The starting design is a 64-residue minibinder with three helices, set against a YceI family protein from Propionibacteriales.

Target sequence: MTTGSASPIDVPAAGRYRIDPQQSTVSYSGRHMFGLGVVHATFMISSGELFVADPPTASTATVVIAADSFASGNARRDKDVSAASLLDVATYPTITFASDGLRPDGERWVLSGTVTAHGTTVPVEVMIDRVMQEGDGIRLHARAEHLDRYDFGISKSKGMVGRYLDLDFDIFARPV

Starting binder sequence: PSSPEAKRARKIRRMKELLLEFAAGGLNDSGDASLYNEMEEVDKFLADDDDEAVEEIEEWLRQQ

Predicted structure:
């Protein structure tokens, strides 16, 4: 049963919205240290755009993430993640997402698209589970679960860095 | 000087010891930087692509 403010998705006015990197967060979690530890970290968004269409299923999103912005609270780990054996940020400075479809799934929406990281483009599905008006803009929460870093060719450090990871997106976007 | 095989065996044992130490410390995800740094040094000595060493350590952990 949904209570008053618990309606998870409030379809915004049609139009273009620009993501505000300073009010948005990309959160990483993954098992590390041969599976014994869970690392929580953040990435910074460099830029992004939402297009809210009518009908809403024609809506699109793009996000550009600064690959060198991984921040886990441990400087050695952050350096190792950015290095040539993992993200290789000197060669691949951005991680990008571009949507190619949006469909309802119960009370959630599934945003399909591709992520490009480490020079490889991989299809992903992102579950949008909350969209609300915040001021004149949109606050959106979404998750991409069980992403497989090996699909991107990021396969070194197999003991110290787990194969699978989750991304959590807390996005604020303003009308253009 | 010990053989490459003996060095590798010592590093695998060292990684197992470090993993047990991490587990005894409550498995917190922010771990002490010195413990993480030592694990990373041992891991680099085992070479990034030593899949057999990783598999041995993982199998050993499943038995703990």
């Amino acid at each position: 049963m949904t209570t008053g403010s618990a309606s998870p998705i409030d379809v915004p006015a049609a139009g273009r919205y620009r993501i505000d990197p300073q009010q948005s967060t990309v959160s990483y979690s993954g098992r590390h240290m041969f599976g014994l530890g869970v690392v929580h970290a953040t990435f910074m968004i460099s830029s992004g755009e939402l297009f809210v269409a009518d009908p809403p299923t024609a809506s699109t999103a793009t996000v550009v993430i600064a690959a060198d912005s991984f921040a886990s609270g441990n400087a050695r780990r952050d350096k190792d993640v950015s290095a040539a054996s993992l993200l290789d940020v000197a060669t691949y400075p951005t991680i990008t997402f571009a949507s190619d479809g949006l469909r309802p799934d119960g009370e959630r929406w599934v945003l399909s698209g591709t992520v490009t990281a480490h020079g490889t483009t991989v299809p992903v599905e992102v579950m949008i589970d909350r969209v609300m008006q915040e001021g004149d803009g949109i606050r959106l929460h979404a998750r991409a679960e069980h992403l497989d870093r090996y699909d991107f060719g990021i396969s070194k450090s197999k003991g110290m860095v787990g194969r699978y990871l989750d991304l959590d997106f807390d996005i604020f976007a303003r009308p253009v | 000087p010990s053989s490459p095989e003996a060095k590798r065996a010592r590093k695998i044992r060292r990684m197992k010891e470090l993993l047990l130490e991490f587990a005894a410390g409550g498995l917190n995800d922010s771990g002490d930087a010195s413990l993480y740094n030592e694990m990373e040094e041992v891991d680099k000595f085992l070479a990034d692509d030593d899949d057999e060493a990783v598999e041995e350590i993982e199998e050993w952990l499943r038995q703990q």

All structures and outcomes here are computed predictions rather than measurements, so real binding may differ. Residues belong to the binder unless labelled as the target's.

M15, L19 and F22 in helix 1, with V54, I57 and L61 in helix 3, gather around a hydrophobic patch formed by target M33, F34 and L36. In helix 2, Y36 lies against target R76, R77 and M160 and hydrogen-bonds to target D80, while M39 and D43 also meet target M160. D51 forms a salt bridge with target K158. This design is the first baseline, meaning the best so far, on which each variant is built.

## Variant 1: L27N/Y36L

In the prediction, L27N/Y36L looks like a large step backward. The variant has no reliable placement on the target, so its contacts cannot be read. Loop residue L27 has no stable contact in the baseline, whereas Y36 has several, making the loss of its ring and hydroxyl the likelier cause.

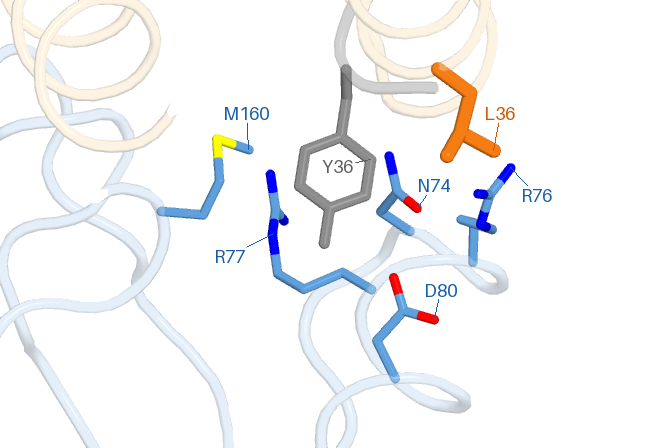
Y36L, with the variant overlaid on the baseline pose, shows the old side chain in gray, the new in orange, and target N74, R76, R77, D80 and M160 in blue. These views use one predicted model apiece and draw its polar contacts as dashes; a bond that most other predictions lack is treated as absent in the text.

## Variant 2: L27I/I57E

For L27I/I57E, modelled binding deteriorates sharply. Again, no dependable pose emerges. The loop substitution is conservative, but I57E puts a carboxylate where helix 3 rests on target F34. Burying a charge against a nonpolar ring is costly and may explain the result.

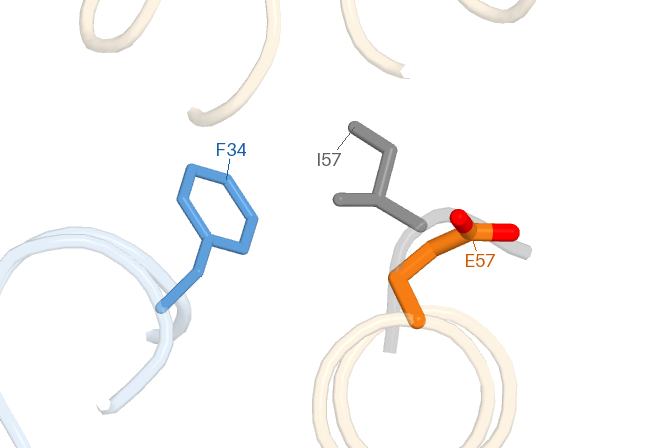
I57E is shown beside target F34.

## Variant 3: F22Y/L27V

The F22Y/L27V variant is expected to bind about as well as the baseline, which stays in place. In helix 1, Y22 still covers target M33 and L36, though no longer target G37, and V27 makes no lasting contact. Keeping an aromatic ring at position 22 apparently preserves the useful packing.

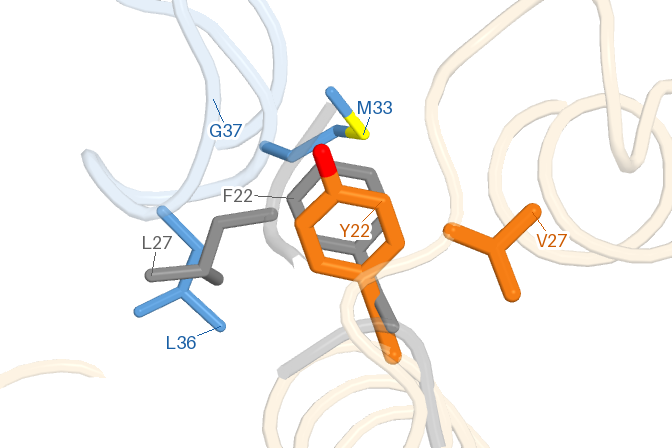
F22Y and L27V are shown with target M33, L36 and G37.

## Variant 4: A33L/A47D

The prediction marks A33L/A47D as strongly affinity-enhancing. Neither loop alanine engages the target, but the longer L33 reaches target N74, while D47 remains without a stable partner. Elsewhere, Y36 adds contacts with target M33 and N74, and A23 meets target L36. Leucine may help seat the binder, though the pair does not isolate its contribution. Both substitutions enter the baseline.

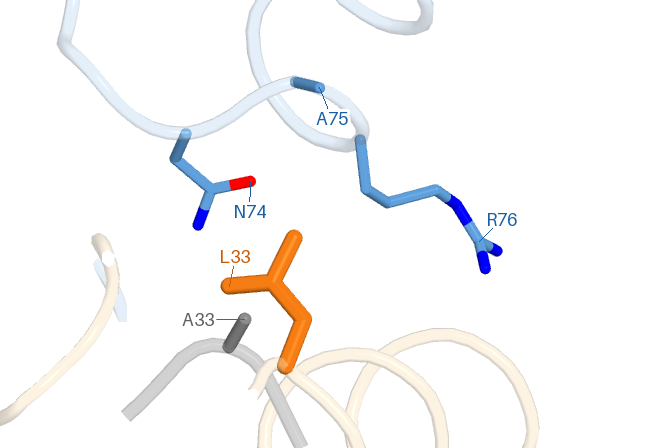
A33L is shown with target N74, A75 and R76.

## Variant 5: S30N/Y36L

The predicted effect of S30N/Y36L is much weaker binding. Y36 spans target M33, N74, R76, R77 and M160, whereas leucine only grazes target M33. In the loop, N30 loses serine's faint touch on target G73, and D29 and L33 let go of target N74. Leucine seems a poor substitute for a broad ring that can lie against both methionine and arginine.

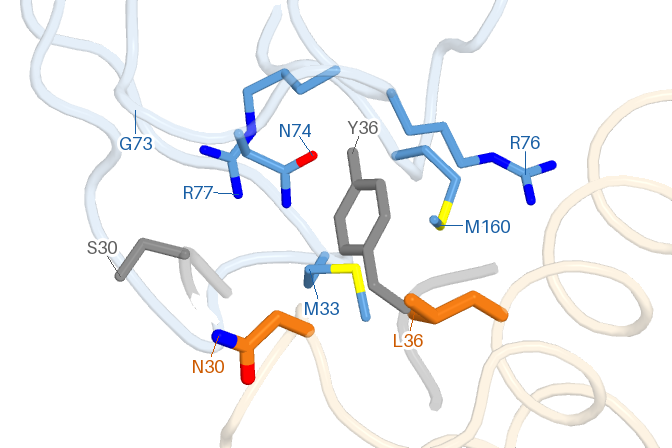
Y36L and S30N are shown with target M33, G73, N74, R76, R77 and M160.

## Variant 6: D32A/S34D

Predicted affinity for D32A/S34D falls steeply. Neither position holds a target contact before or after, yet L27 leaves target L36, and D29 loses its backbone hydrogen bond to target N74 and its salt bridge to target R77. The substitutions sit where the loop enters helix 2, so they may act by changing the loop's shape.

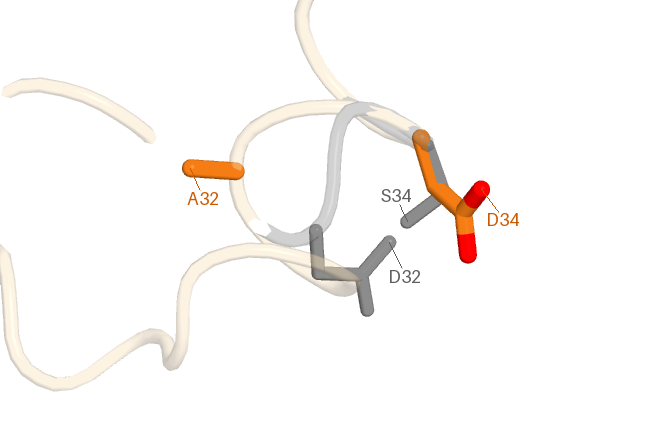
D32A and S34D are shown with the old binder overlaid on the new pose and no target residue near enough to draw.

## Variant 7: E40K/L46A

As modelled, E40K/L46A looks like a major setback. In helix 2, E40 lies against target R76 and M160, close to the like charge of target D80. Lysine removes that pairing of acids but keeps only the contact with target M160, perhaps because the arginine repels it. L46A exchanges a marginal contact with target F34 for one with target K158, and its smaller side chain could also loosen the binder's own packing.

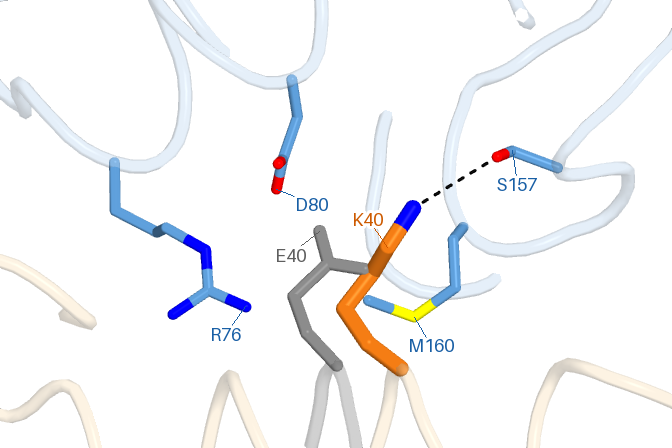
E40K is shown with target R76, D80, S157 and M160.

## Variant 8: E40Q/L46M

For E40Q/L46M, computed binding is essentially unchanged, and the baseline stands. Q40 retains packing against target R76 and M160, and M46 brushes target F34 as leucine does. Compared with lysine and alanine, these similarly sized, uncharged replacements seem well tolerated. Removing the negative charge near target D80 brings no evident benefit.

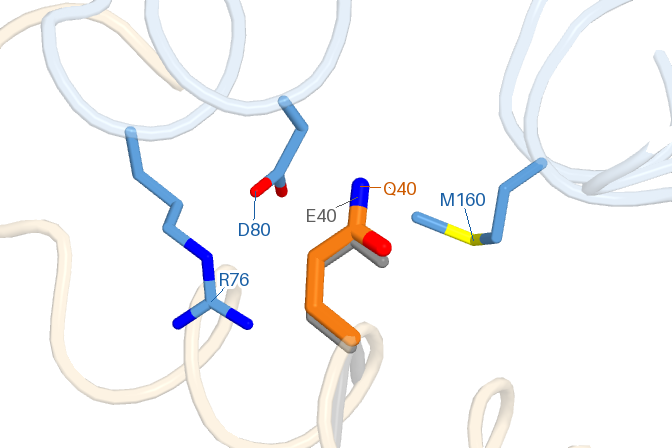
E40Q is shown with target R76, D80 and M160.

## Variant 9: R8K/A9E

The R8K/A9E variant is expected to bind more tightly than the baseline. Neither helix 1 position engages the target before or after, so contacts do not explain the gain. A more negative binder might suit this site's arginines and lysines, or the helix might be steadier. Both substitutions are carried forward.

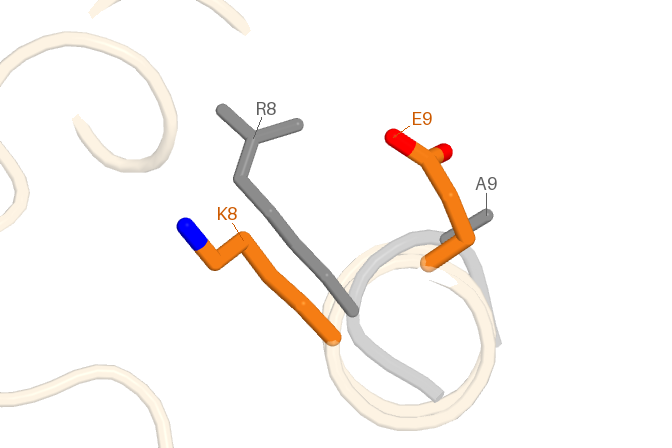
R8K and A9E are shown with no target residue close enough to draw.

## Variant 10: S34D/D49M

The prediction classes S34D/D49M as strongly affinity-reducing. In the loop before helix 3, M49 gives up aspartate's slight contact with target K158. Position 34 still has no target partner, but nearby L33 and Y36 both separate from target N74. Either a disturbed start to helix 2 or the loss of an acid near lysine could contribute.

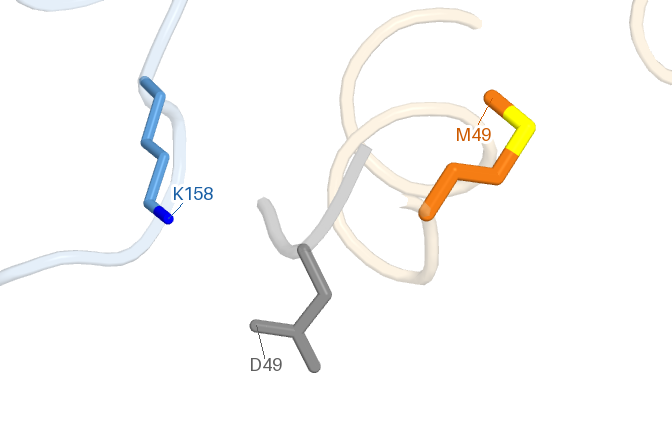
D49M is shown with target K158.

## Variant 11: S30N/N37H

The expected effect of S30N/N37H is far weaker binding. N37 in helix 2 hydrogen-bonds to target R76, while H37 finds no stable partner here, and N30 only skims target G73 and N74. L33 and Y36 again lose target N74, suggesting a disturbance that extends beyond the missing hydrogen bond.

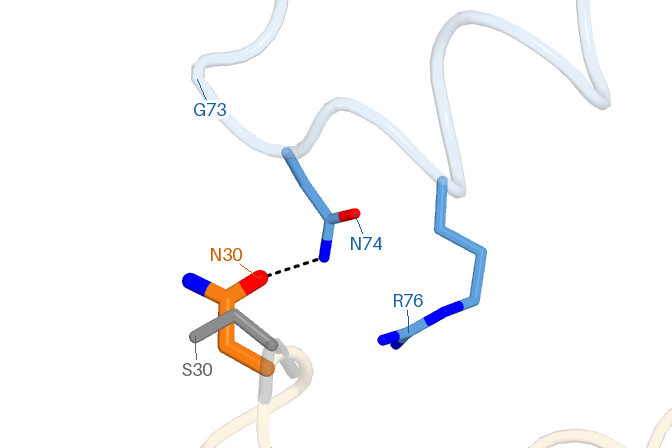
S30N is shown with target G73, N74 and R76, with the old binder overlaid on the new pose.

## Variant 12: Y36T/E40Q

Predicted affinity for Y36T/E40Q drops sharply. Threonine hydrogen-bonds to target N74 but supplies none of tyrosine's broad packing. Q40 keeps target R76 and trades target M160 for target R77. Since E40Q is tolerated in variant 8, losing the ring is the more plausible cause.

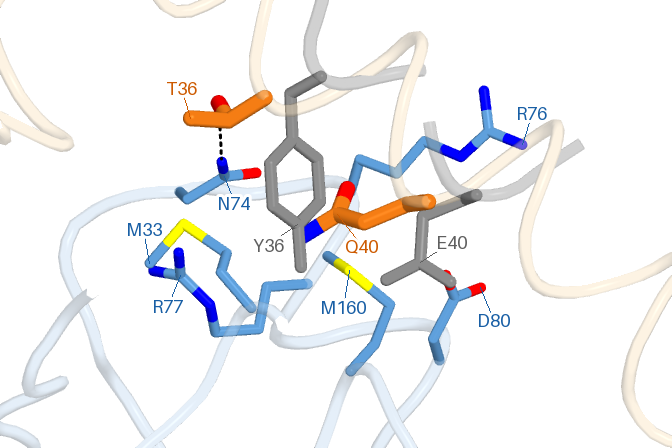
Y36T and E40Q are shown with target M33, N74, R76, R77, D80 and M160.

## Variant 13: D32A/Y36L

In the model, D32A/Y36L looks like a big step down. Leucine at position 36 retains only target M33. Position 32 remains out of contact, yet L27 loses target L36 and D29 loses its salt bridge to target R77. Those losses echo variant 6, hinting that D32A unsettles the loop while Y36L removes packing.

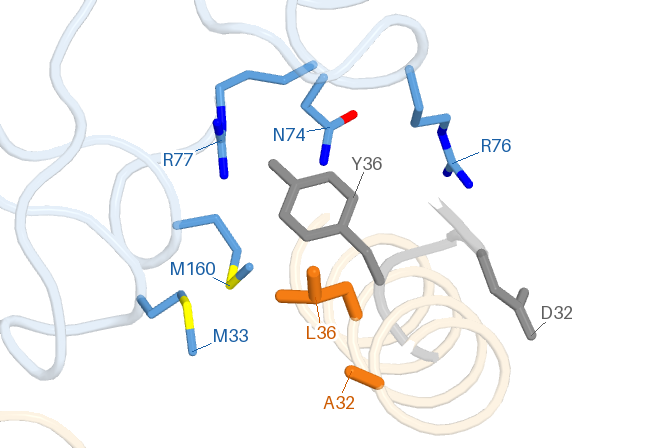
Y36L and D32A are shown with target M33, N74, R76, R77 and M160.

## Variant 14: S34D/N37H

For S34D/N37H, predicted binding deteriorates greatly. H37 preserves the hydrogen bond to target R76 and also rests against it, while D34 makes no stable contact. However, L33 and Y36 lose target N74, and Y36 also loses target R76. Keeping a hydrogen bond apparently cannot make up for poorer packing around it.

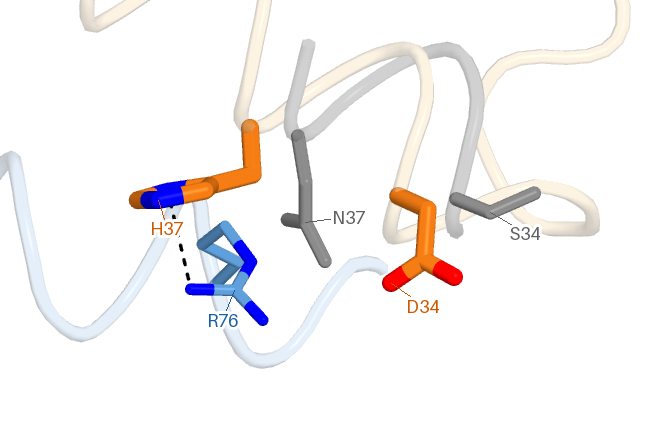
N37H and S34D are shown with target R76.

## Variant 15: D32A/N37H

The D32A/N37H variant is expected to bind much less tightly than the baseline. H37 again bonds to target R76, and A32 stays clear of the target. The loop lets go instead: L27 from target L36, D29 from target R77, and L33 from target N74. The first two losses accompany every D32A variant, supporting a structural role for D32.

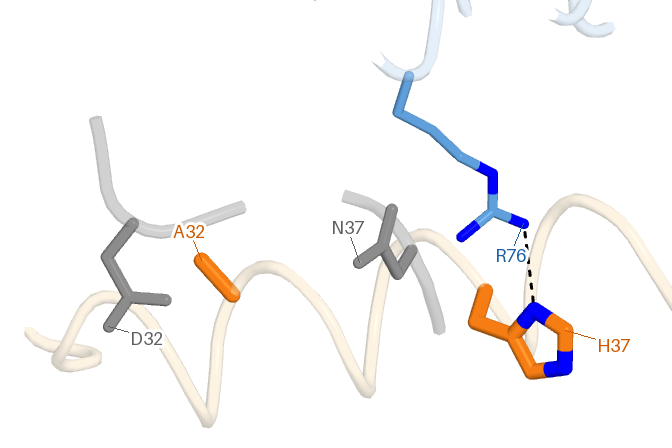
N37H and D32A are shown with target R76.

## Variant 16: N37H/L61A

The prediction marks N37H/L61A as strongly affinity-reducing. H37 keeps the bond to target R76. In helix 3, L61 covers target F34 and L36, but alanine reaches only the latter. F22, A23 and L27 all lose target L36, so the smaller side chain may loosen the whole hydrophobic cluster, although N37H could share responsibility.

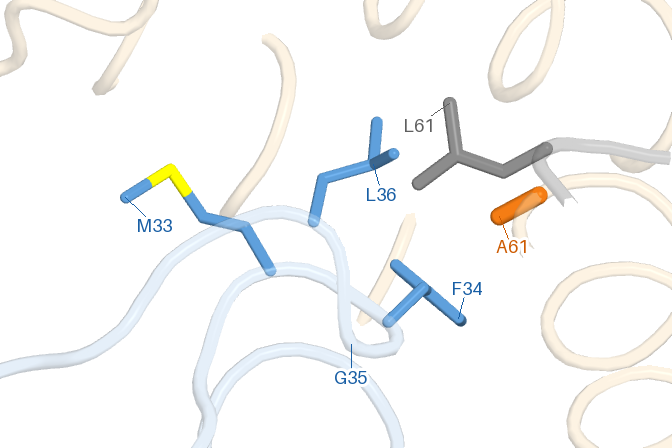
L61A is shown with target M33, F34, G35 and L36.

## The resulting design

The best design is variant 9, which carries R8K/A9E/A33L/A47D. It has a confidently modelled interface and is predicted to bind far better than the start.

Final binder sequence: PSSPEAKKERKIRRMKELLLEFAAGGLNDSGDLSLYNEMEEVDKFLDDDDDEAVEEIEEWLRQQ

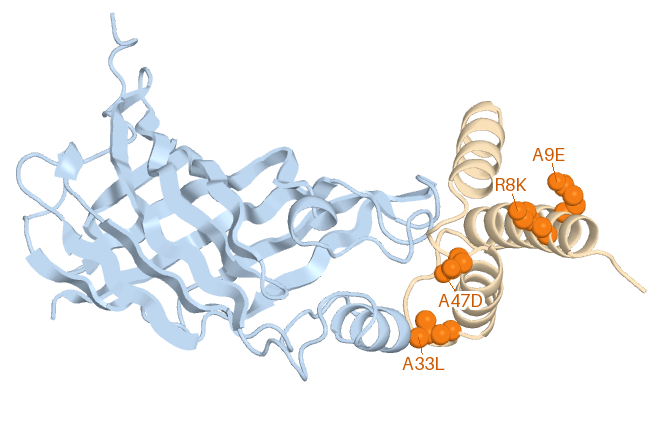
The final complex shows the target in pale blue and the binder in pale orange, with the R8K/A9E/A33L/A47D side chains as orange spheres.

The predictions favor hydrophobic cover for target M33, F34 and L36, supplied by M15, L19, F22, M39, V54, I57 and L61. Tyrosine is tolerated at position 22, but pairs that add charge at 57 or shrink 61 fare poorly.

Against target N74, R76, R77 and M160, they favor tyrosine at 36, asparagine at 37, and glutamate or glutamine over lysine at 40. Acidic D29, E41 and D51 complement target R77, R76 and K158, respectively. A33L/A47D and R8K/A9E are favored as pairs, with only L33 making a steady contact of its own.

The predictions disfavor every pair that replaces Y36 or includes S30N, D32A, S34D or N37H, although none of these is tested alone. They point toward preserving the turn into helix 2, including the residues that make no direct contact with the target.